# A nanobody against the helix and strands of a halobacterial HTH domain

A glutamate sat on a strand of the target, its negative charge offered between an acidic helix and a hydrophobic stretch of strand. This site belonged to an HTH domain protein from Halobacteria, and the sequence shown may be just one domain of it.

Target sequence: MSAELHRNDPTRTTQRDTATPGDCEAVLAALEDPDCRALLEATTDEALTAQELTERCDIPRSTTYRKVEQLTDAGLLEERVRISTNGKHASEYRRTFDDVTISLCESEGVTVGISRATASPATGD

Starting nanobody (VHH): EVQLVESGGGVVQPGGSLRLSCAASGSLSSFRRLYWYRQAAGIERELIATITSSGDKGYVDSVKGRFTISRDNSENTMYLQMNSLRAEDTGLYYCAASPRMGAEPDLYWGQGTLVTVSS

Predicted starting complex, target first:
């Protein structure tokens, strides 16, 4: 009887469809913050350094670093490192998702789902 | 309170391989970036490889394709696999770690391990 399950439904196993309650609060806090939204919008189609984000978004440099760290910790930005020919390194940041879905579920309260450009809810895409 | 200790250095012939290890006394997962630097005689330390907490890797051109940085959080150790070694790879190799993003992040340093590539 218990083997009849739907446990491996693609809708609940993809990385981009999962957000824990802690991730939920982090994601919601980020989306509420105008600076964080500007950073996410600027990185939709391209990876940018913190300096480029500071200039493009008109956000003070120290705030940019703090908000980028916050967004990276929340899983909303990804960090990619590069090392220049002069031996210095810089990180570039790119938004990890195309859409965030917020749901209110009677049994779990507020949940968030994160989806990517391929629009794949599961392993099919 | 984290201390970093490198090991695995030695003498190797050109074309050979070595694997360096960097063991941490604290949790490597608490650092946002881990690094390998090297210092040839008479030259300042140069960054050669880095890995982020998410596993993204960066390399300087001179080692790209030959060196691989990796980390194993369960063993609290970072590695540098060095293949196709050349005489110019000779030097002291240091691991380093940074806890934060920022314009001037503090680095924790290891003591260095010597790699000598000689024919």
């Amino acid at each position: 009887m218990s083997a009849e399950l739907h446990r491996n439904d693609p809708t609940r196993t993809t990385q981009r469809d999962t957000a824990t309650p802690g991730d939920c609060e982090a994601v919601l806090a980020a989306l509420e913050d105008p600076d964080c939204r500007a950073l996410l919008e600027a990185t939709t189609d391209e990876a940018l350094t913190a300096q480029e984000l500071t200039e493009r978004c008109d956000i003070p440099r120290s705030t940019t670093y703090r908000k980028v760290e916050q967004l990276t910790d929340a899983g909303l930005l990804e960090e990619r490192v590069r090392i220049s020919t002069n031996g210095k390194h810089a990180s570039e940041y790119r938004r990890t998702f195309d859409d965030v879905t917020i749901s209110l579920c009677e049994s779990e309260g507020v949940t968030v789902g994160i989806s990517r450009a391929t629009a794949s809810p599961a392993t099919g895409d | 309170e984290v201390q970093l200790v490198e090991s695995g250095g030695g003498v190797v012939q050109p074309g050979g391989s070595l694997r360096l290890s960097c063991a941490a006394s604290g949790s490597l997962s608490s650092f946002r970036r881990l690094y390998w630097y090297r210092q040839a005689a008479g030259i300042e330390r140069e960054l050669i490889a880095t890995i982020t907490s998410s596993g993204d890797k960066g390399y300087v051109d001179s080692v790209k394709g030959r060196f691989t940085i990796s980390r194993d959080n369960s063993e609290n150790t970072m590695y540098l696999q060095m293949n196709s070694l050349r005489a110019e790879d000779t030097g002291l190799y240091y691991c380093a770690a940074s806890p934060r993003m920022g314009a001037e992040p503090d680095l924790y340093w290891g003591q260095g391990t010597l790699v000598t590539v000689s024919s």

Every structure and binding outcome here came from computation, not from experiment. Residues were numbered sequentially along each chain, without an antibody numbering scheme.

At the start, the binder's CDR1 supplied charge: R32 formed salt bridges with E69 and D73 on the target's helix, and R33 formed one with the strand glutamate, E79. CDR2 lay along target E79, R80 and V81, while framework residues L47 and V60 covered target I83. From CDR3, M101 and A103 rested against the helix. At each step, a script edited the best design so far, called the reference.

## CDR1 and the acidic side of the site

Step 1 combined R32→K in CDR1 with G58→A in CDR2, and computed binding went up. The lysine kept the salt bridge to target D73 and still lay against E69, but no longer paired with its charge. Glycine 58 had only grazed target V81 and I83, whereas alanine packed against V81, R82 and I83. The added methyl group was a plausible source of the gain, although this step could not separate the edits. Both entered the reference.

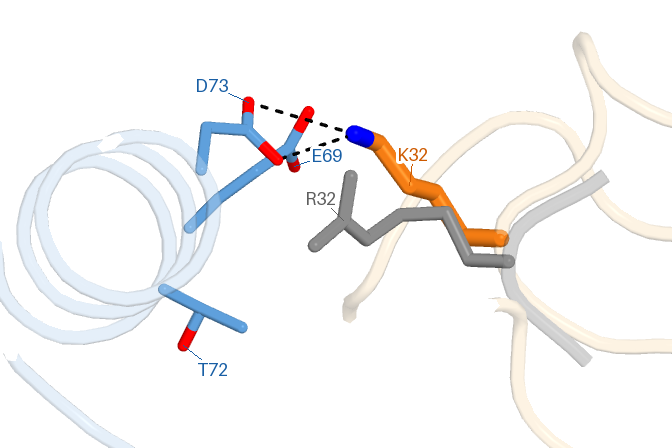
R32→K near target E69, T72 and D73, with the old side chain in gray, the new one in orange and target residues in blue. Each close-up shows one of several predicted models, with close polar atoms joined by dashes; the text goes by what most predictions agree on, which may be fewer bonds.

Step 2 made the single CDR1 edit R33→Y, and the variant was predicted to bind more tightly. Arginine had formed a salt bridge with target E79 and hydrogen bonds to H89 and S91. Tyrosine hydrogen-bonded to E79 and lay against E79, V81 and H89, suggesting that a ring with a polar tip suited this mixed surface better than a flexible cation. Binder Y35 also gained a hydrogen bond to target H89, and binder D56 gained contact with V81, while binder A103 left Y65. Y33 was carried forward.

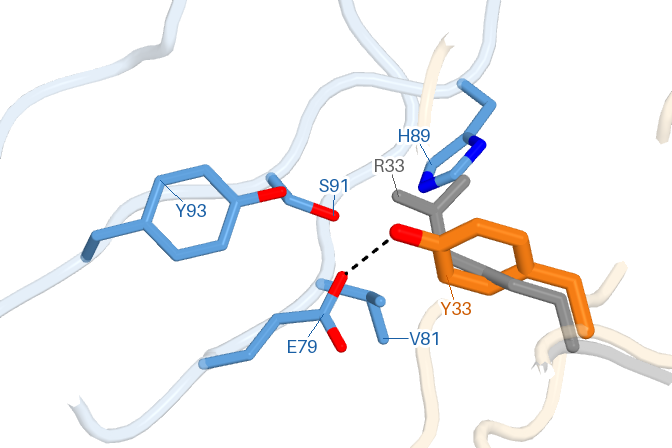
R33→Y among target E79, V81, H89, S91 and Y93.

In step 3, Y33→R came with E104→D in CDR3, and computed binding went down. Arginine recovered its polar contacts with target E79, H89 and S91 but gave up the ring's packing. Neither acid at binder position 104 made a lasting contact, so losing the tyrosine was the likelier cause. The reference stayed as it was.

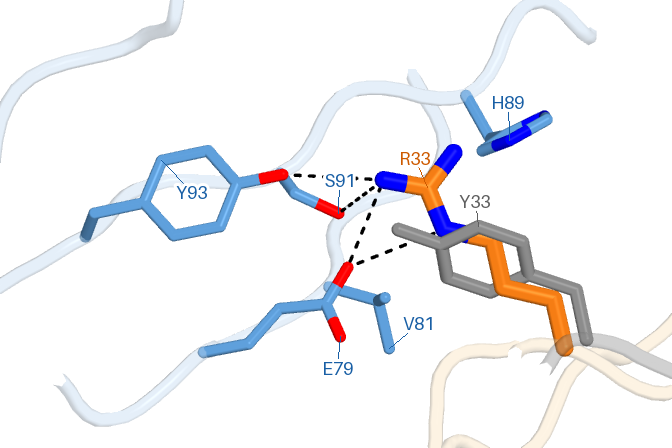
Y33→R among target E79, V81, H89, S91 and Y93.

## The loops along the target's strands

Step 4 paired Y35→P in CDR1 with D56→R in CDR2; predicted binding fell sharply, and both were discarded. In the reference, Y35 had packed against target H89 and hydrogen-bonded to it, while D56 had lain against target R80 and V81 and bonded to the V81 backbone. The variant could not be placed reliably, so its contacts were unknown. Proline may have distorted the binder's backbone, and arginine may have been repelled by target R80.

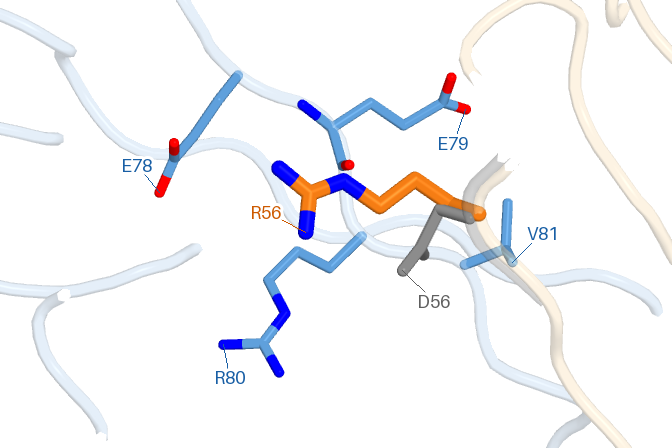
D56→R laid onto the earlier design's pose, beside target E78, E79, R80 and V81.

With T52→H and A58→F, both in CDR2, step 5 was predicted to bind far more weakly and was dropped. Threonine had rested on target V81, and alanine on V81 and R82. No trustworthy arrangement emerged for the variant. Rings may have been too bulky where small side chains had let the loop approach the strand.

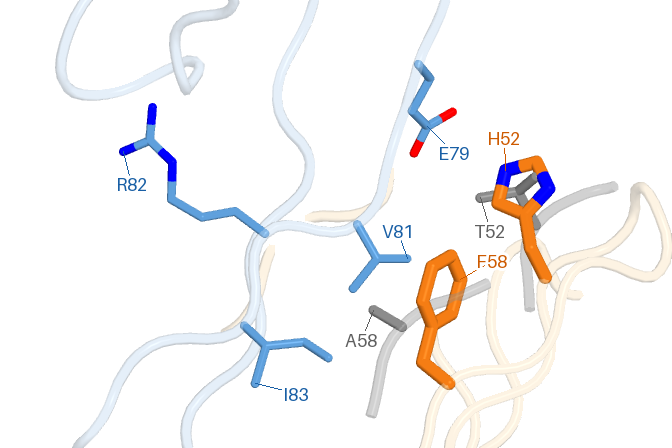
T52→H and A58→F near target E79, V81, R82 and I83.

Step 6 introduced Y33→S along with M101→R in CDR3, and computed binding went down steeply, leaving the reference unchanged. The modelled complex was too uncertain to read. Serine was presumably too short to replace tyrosine against target E79, V81 and H89, and arginine put a charge where methionine had touched the target's hydrophobic V68. Either edit could have been responsible.

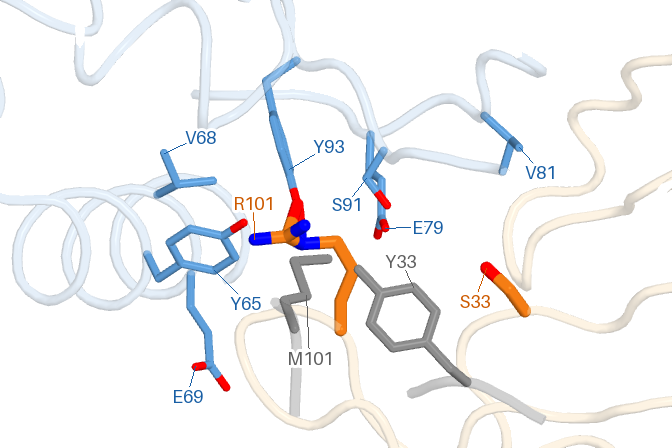
Y33→S and M101→R with target Y65, V68, E69, E79, V81, S91 and Y93.

Step 7 tried Y33→K with K57→T in CDR2, gave much weaker predicted binding, and was set aside. K57 had only brushed target V81, which made the loss of Y33 the stronger suspect. Lysine could in principle have paired with target E79, but the variant found no dependable position, so a complementary charge was apparently not enough.

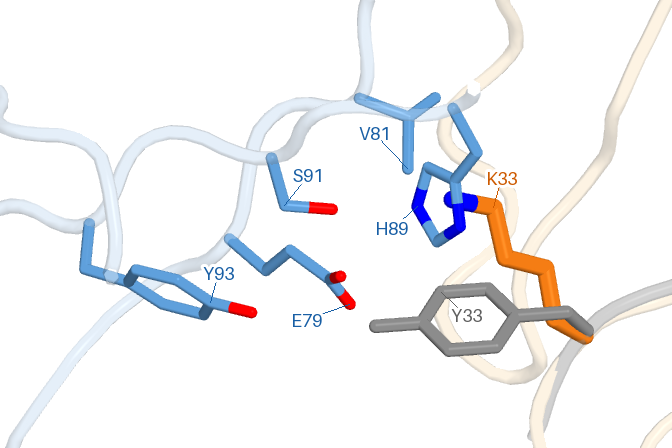
Y33→K laid onto the earlier design's pose, among target E79, V81, H89, S91 and Y93.

Step 8 made only T52→Q, and computed binding dropped a long way. Threonine, short and branched at its beta carbon, had sat against target V81. With glutamine, the binder's placement became uncertain, perhaps because a longer polar side chain fitted poorly beside the valine. The reference kept T52.

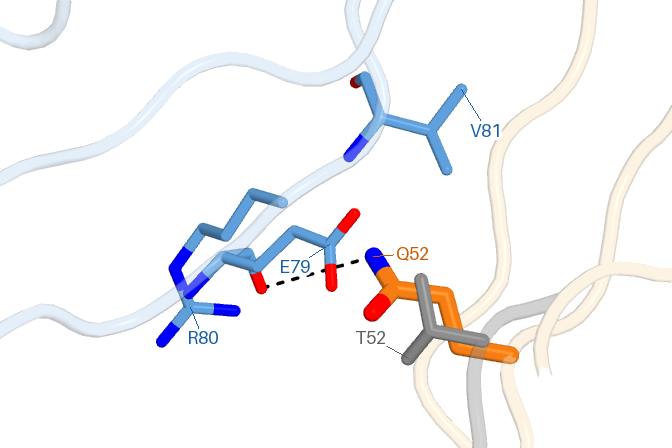
T52→Q beside target E79, R80 and V81.

T52→H alone, in step 9, was also predicted to bind far more weakly and was not kept. Again no reliable complex showed what replaced threonine's contact with target V81, though a polar ring may have crowded the strand. This edit was thus harmful without A58→F, and the effect of that phenylalanine in step 5 remained unknown.

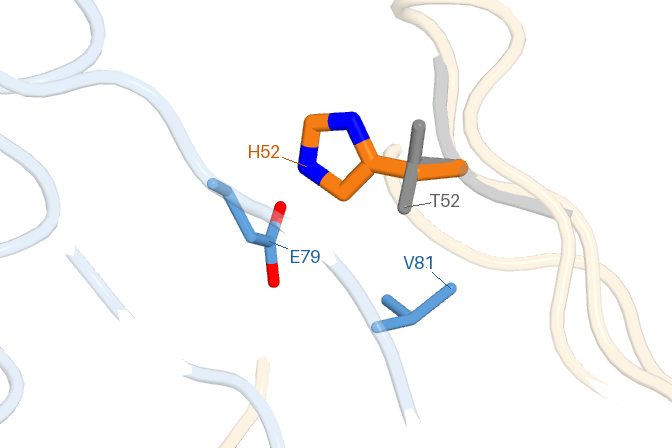
T52→H laid onto the earlier design's pose, beside target E79 and V81.

## The helix face and its border with the strand

Step 10 applied K32→R, which raised computed binding and joined the reference. Lysine had paired only with target D73, while arginine bridged to both E69 and D73 and packed against E69. Its broad guanidinium group probably spanned these acids, a helical turn apart, better than lysine's amine could. Binder A103 also gained contact with target R61 and Y65. In hindsight, G58→A had probably driven the gain in step 1, although position 33 had changed since then.

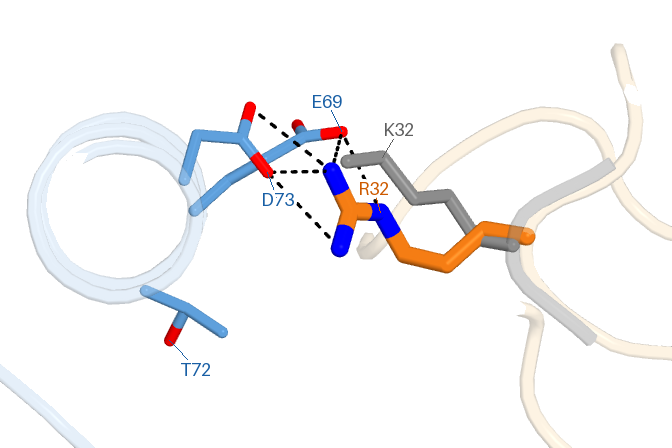
K32→R facing target E69, T72 and D73.

Step 11 joined Y33→R to T52→V, and computed binding went down heavily. Arginine made its familiar bonds to target E79, H89 and S91 and leaned on H89, but lacked tyrosine's packing against E79. Valine kept the contact with target V81 and added E79, while binder A103 lost R61. Earlier steps pointed to the arginine, but the contacts did not explain the size of the fall. Neither edit was retained.

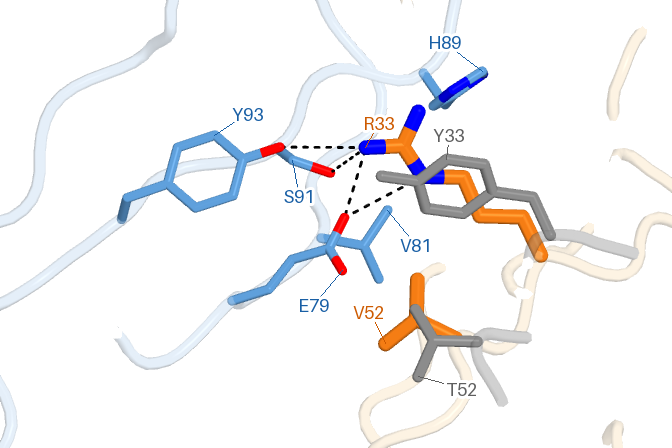
Y33→R and T52→V among target E79, V81, H89, S91 and Y93.

For step 12, the edits were Y33→H and M101→Y, and much weaker predicted binding left the reference in place. The variant's contacts could not be established. Histidine may have lacked the reach of tyrosine's hydroxyl toward target E79. At binder position 101, a rigid ring may not have fitted where flexible methionine had settled among target V68, E69, T72 and Y93.

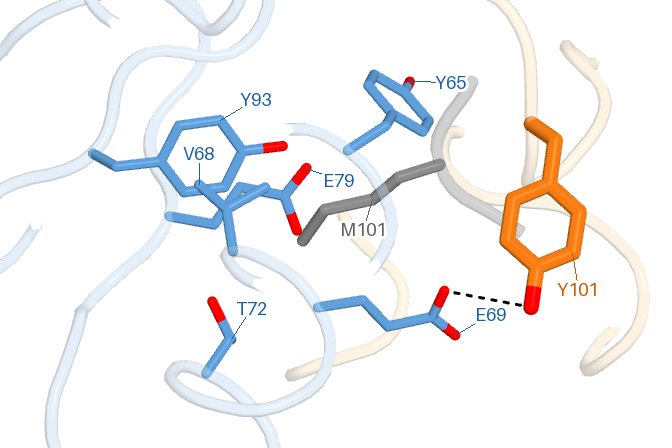
M101→Y near target Y65, V68, E69, T72, E79 and Y93.

Step 13 combined Y33→R with M101→L, and computed binding fell far below that of the reference, which stood. Arginine once more traded ring packing for polar bonds. Leucine kept target E69 and Y93 and reached Y65, but lost V68 and T72. Elsewhere, binder T52 gained target E79, while binder D56 and A103 lost their packing against V81 and R61. Since arginine had already fared worse than tyrosine, leucine's share of the loss was unclear.

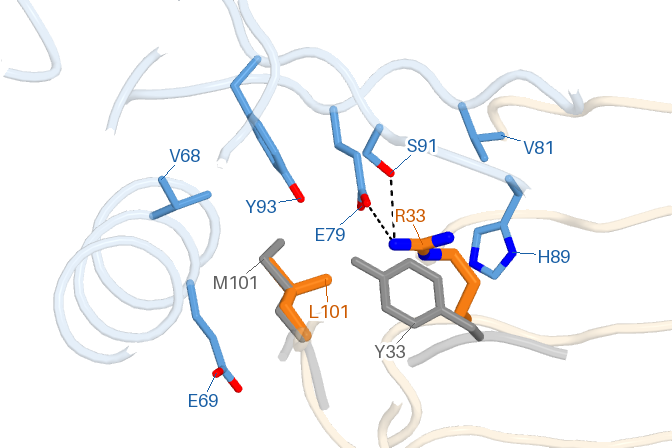
Y33→R and M101→L with target V68, E69, E79, V81, H89, S91 and Y93.

The lone edit in step 14 was T52→R, which greatly weakened predicted binding and was rejected. Threonine's contact with target V81 gave way to a complex too uncertain to interpret. Although target E79 offered an opposite charge nearby, arginine fared like glutamine and histidine, suggesting that larger polar side chains did not suit this position.

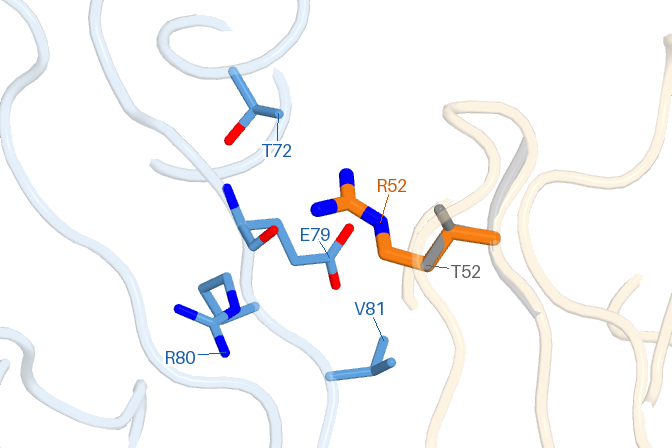
T52→R laid onto the earlier design's pose, near target T72, E79, R80 and V81.

Step 15 brought T52→I together with M101→P, and the variant was predicted to bind more tightly. Isoleucine, beta-branched like threonine but nonpolar, packed against target E79 as well as V81. Proline kept target V68 and E69, gave up T72 and Y93, and gained Y65; it may also have stiffened CDR3. Binder R32 gained a salt bridge to target E79 and stopped packing against E69, and binder A103 left R61 and Y65. Neither edit was tested alone, so the credit could not be divided. Both passed into the reference.

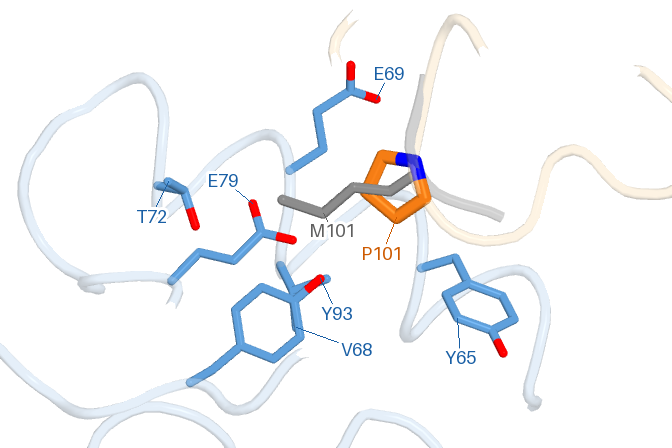
M101→P near target Y65, V68, E69, T72, E79 and Y93.

In step 16, K57→G in CDR2 and R100→G in CDR3 lowered computed binding and were not adopted. Position 57 skimmed target V81 before and after, and position 100 lost only a faint touch on E69. Their neighbours changed more: binder D56 stopped packing against target V81 and binder P101 lost V68, although R32 again leaned on target E69. The glycines may have loosened the loops that held those neighbours in place.

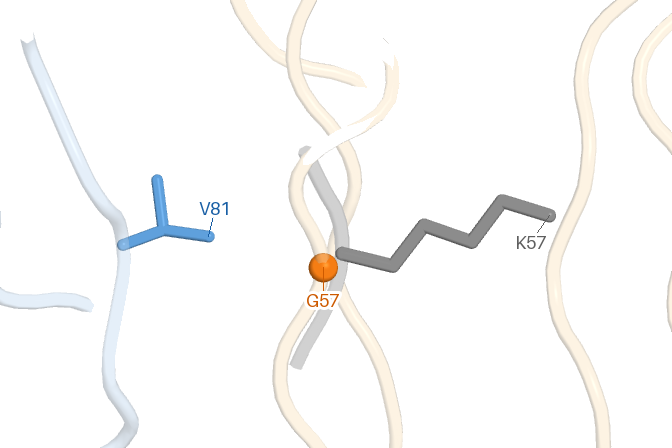
K57→G beside target V81.

## The whole interface

The best design was the one from step 15. It differed from the start by R33→Y, T52→I, G58→A and M101→P, and it was predicted to bind far more tightly, with a confidently modelled interface.

Final sequence: EVQLVESGGGVVQPGGSLRLSCAASGSLSSFRYLYWYRQAAGIERELIATIISSGDKAYVDSVKGRFTISRDNSENTMYLQMNSLRAEDTGLYYCAASPRPGAEPDLYWGQGTLVTVSS

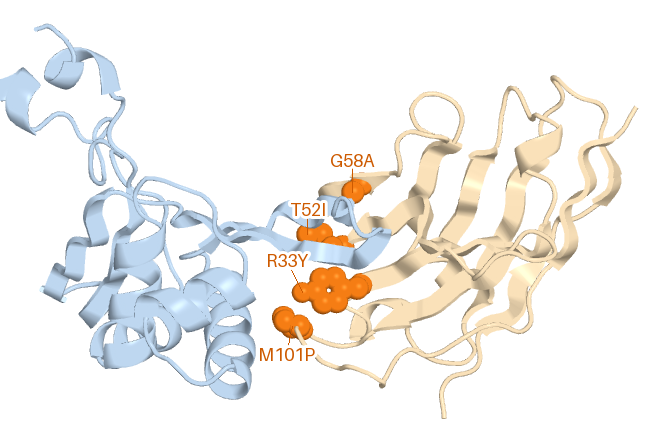
The final complex, with the target in pale blue, the binder in pale orange and the side chains that differ from the start as orange spheres.

Against the target's acids, the predictions favored arginine over lysine at binder position 32, where it finally paired with D73 and E79. At position 33 they favored tyrosine, which hydrogen-bonded to target E79 while packing against E79 and H89. Along the strand, they favored alanine at 58 against target V81 to I83 and a beta-branched residue at 52. The best combination had isoleucine there, together with proline at 101 against the helix.

The rest of the interface was inherited from the start: binder Y35 on target H89, binder D56 on target R80 and the V81 backbone, and binder L47, T50 and V60 around target I83. The predictions argued most clearly against replacing Y33 and against larger polar or charged residues at 52. With less certainty, because the edits came in pairs, they also disfavored proline at 35, arginine at 56 and glycines at 57 and 100.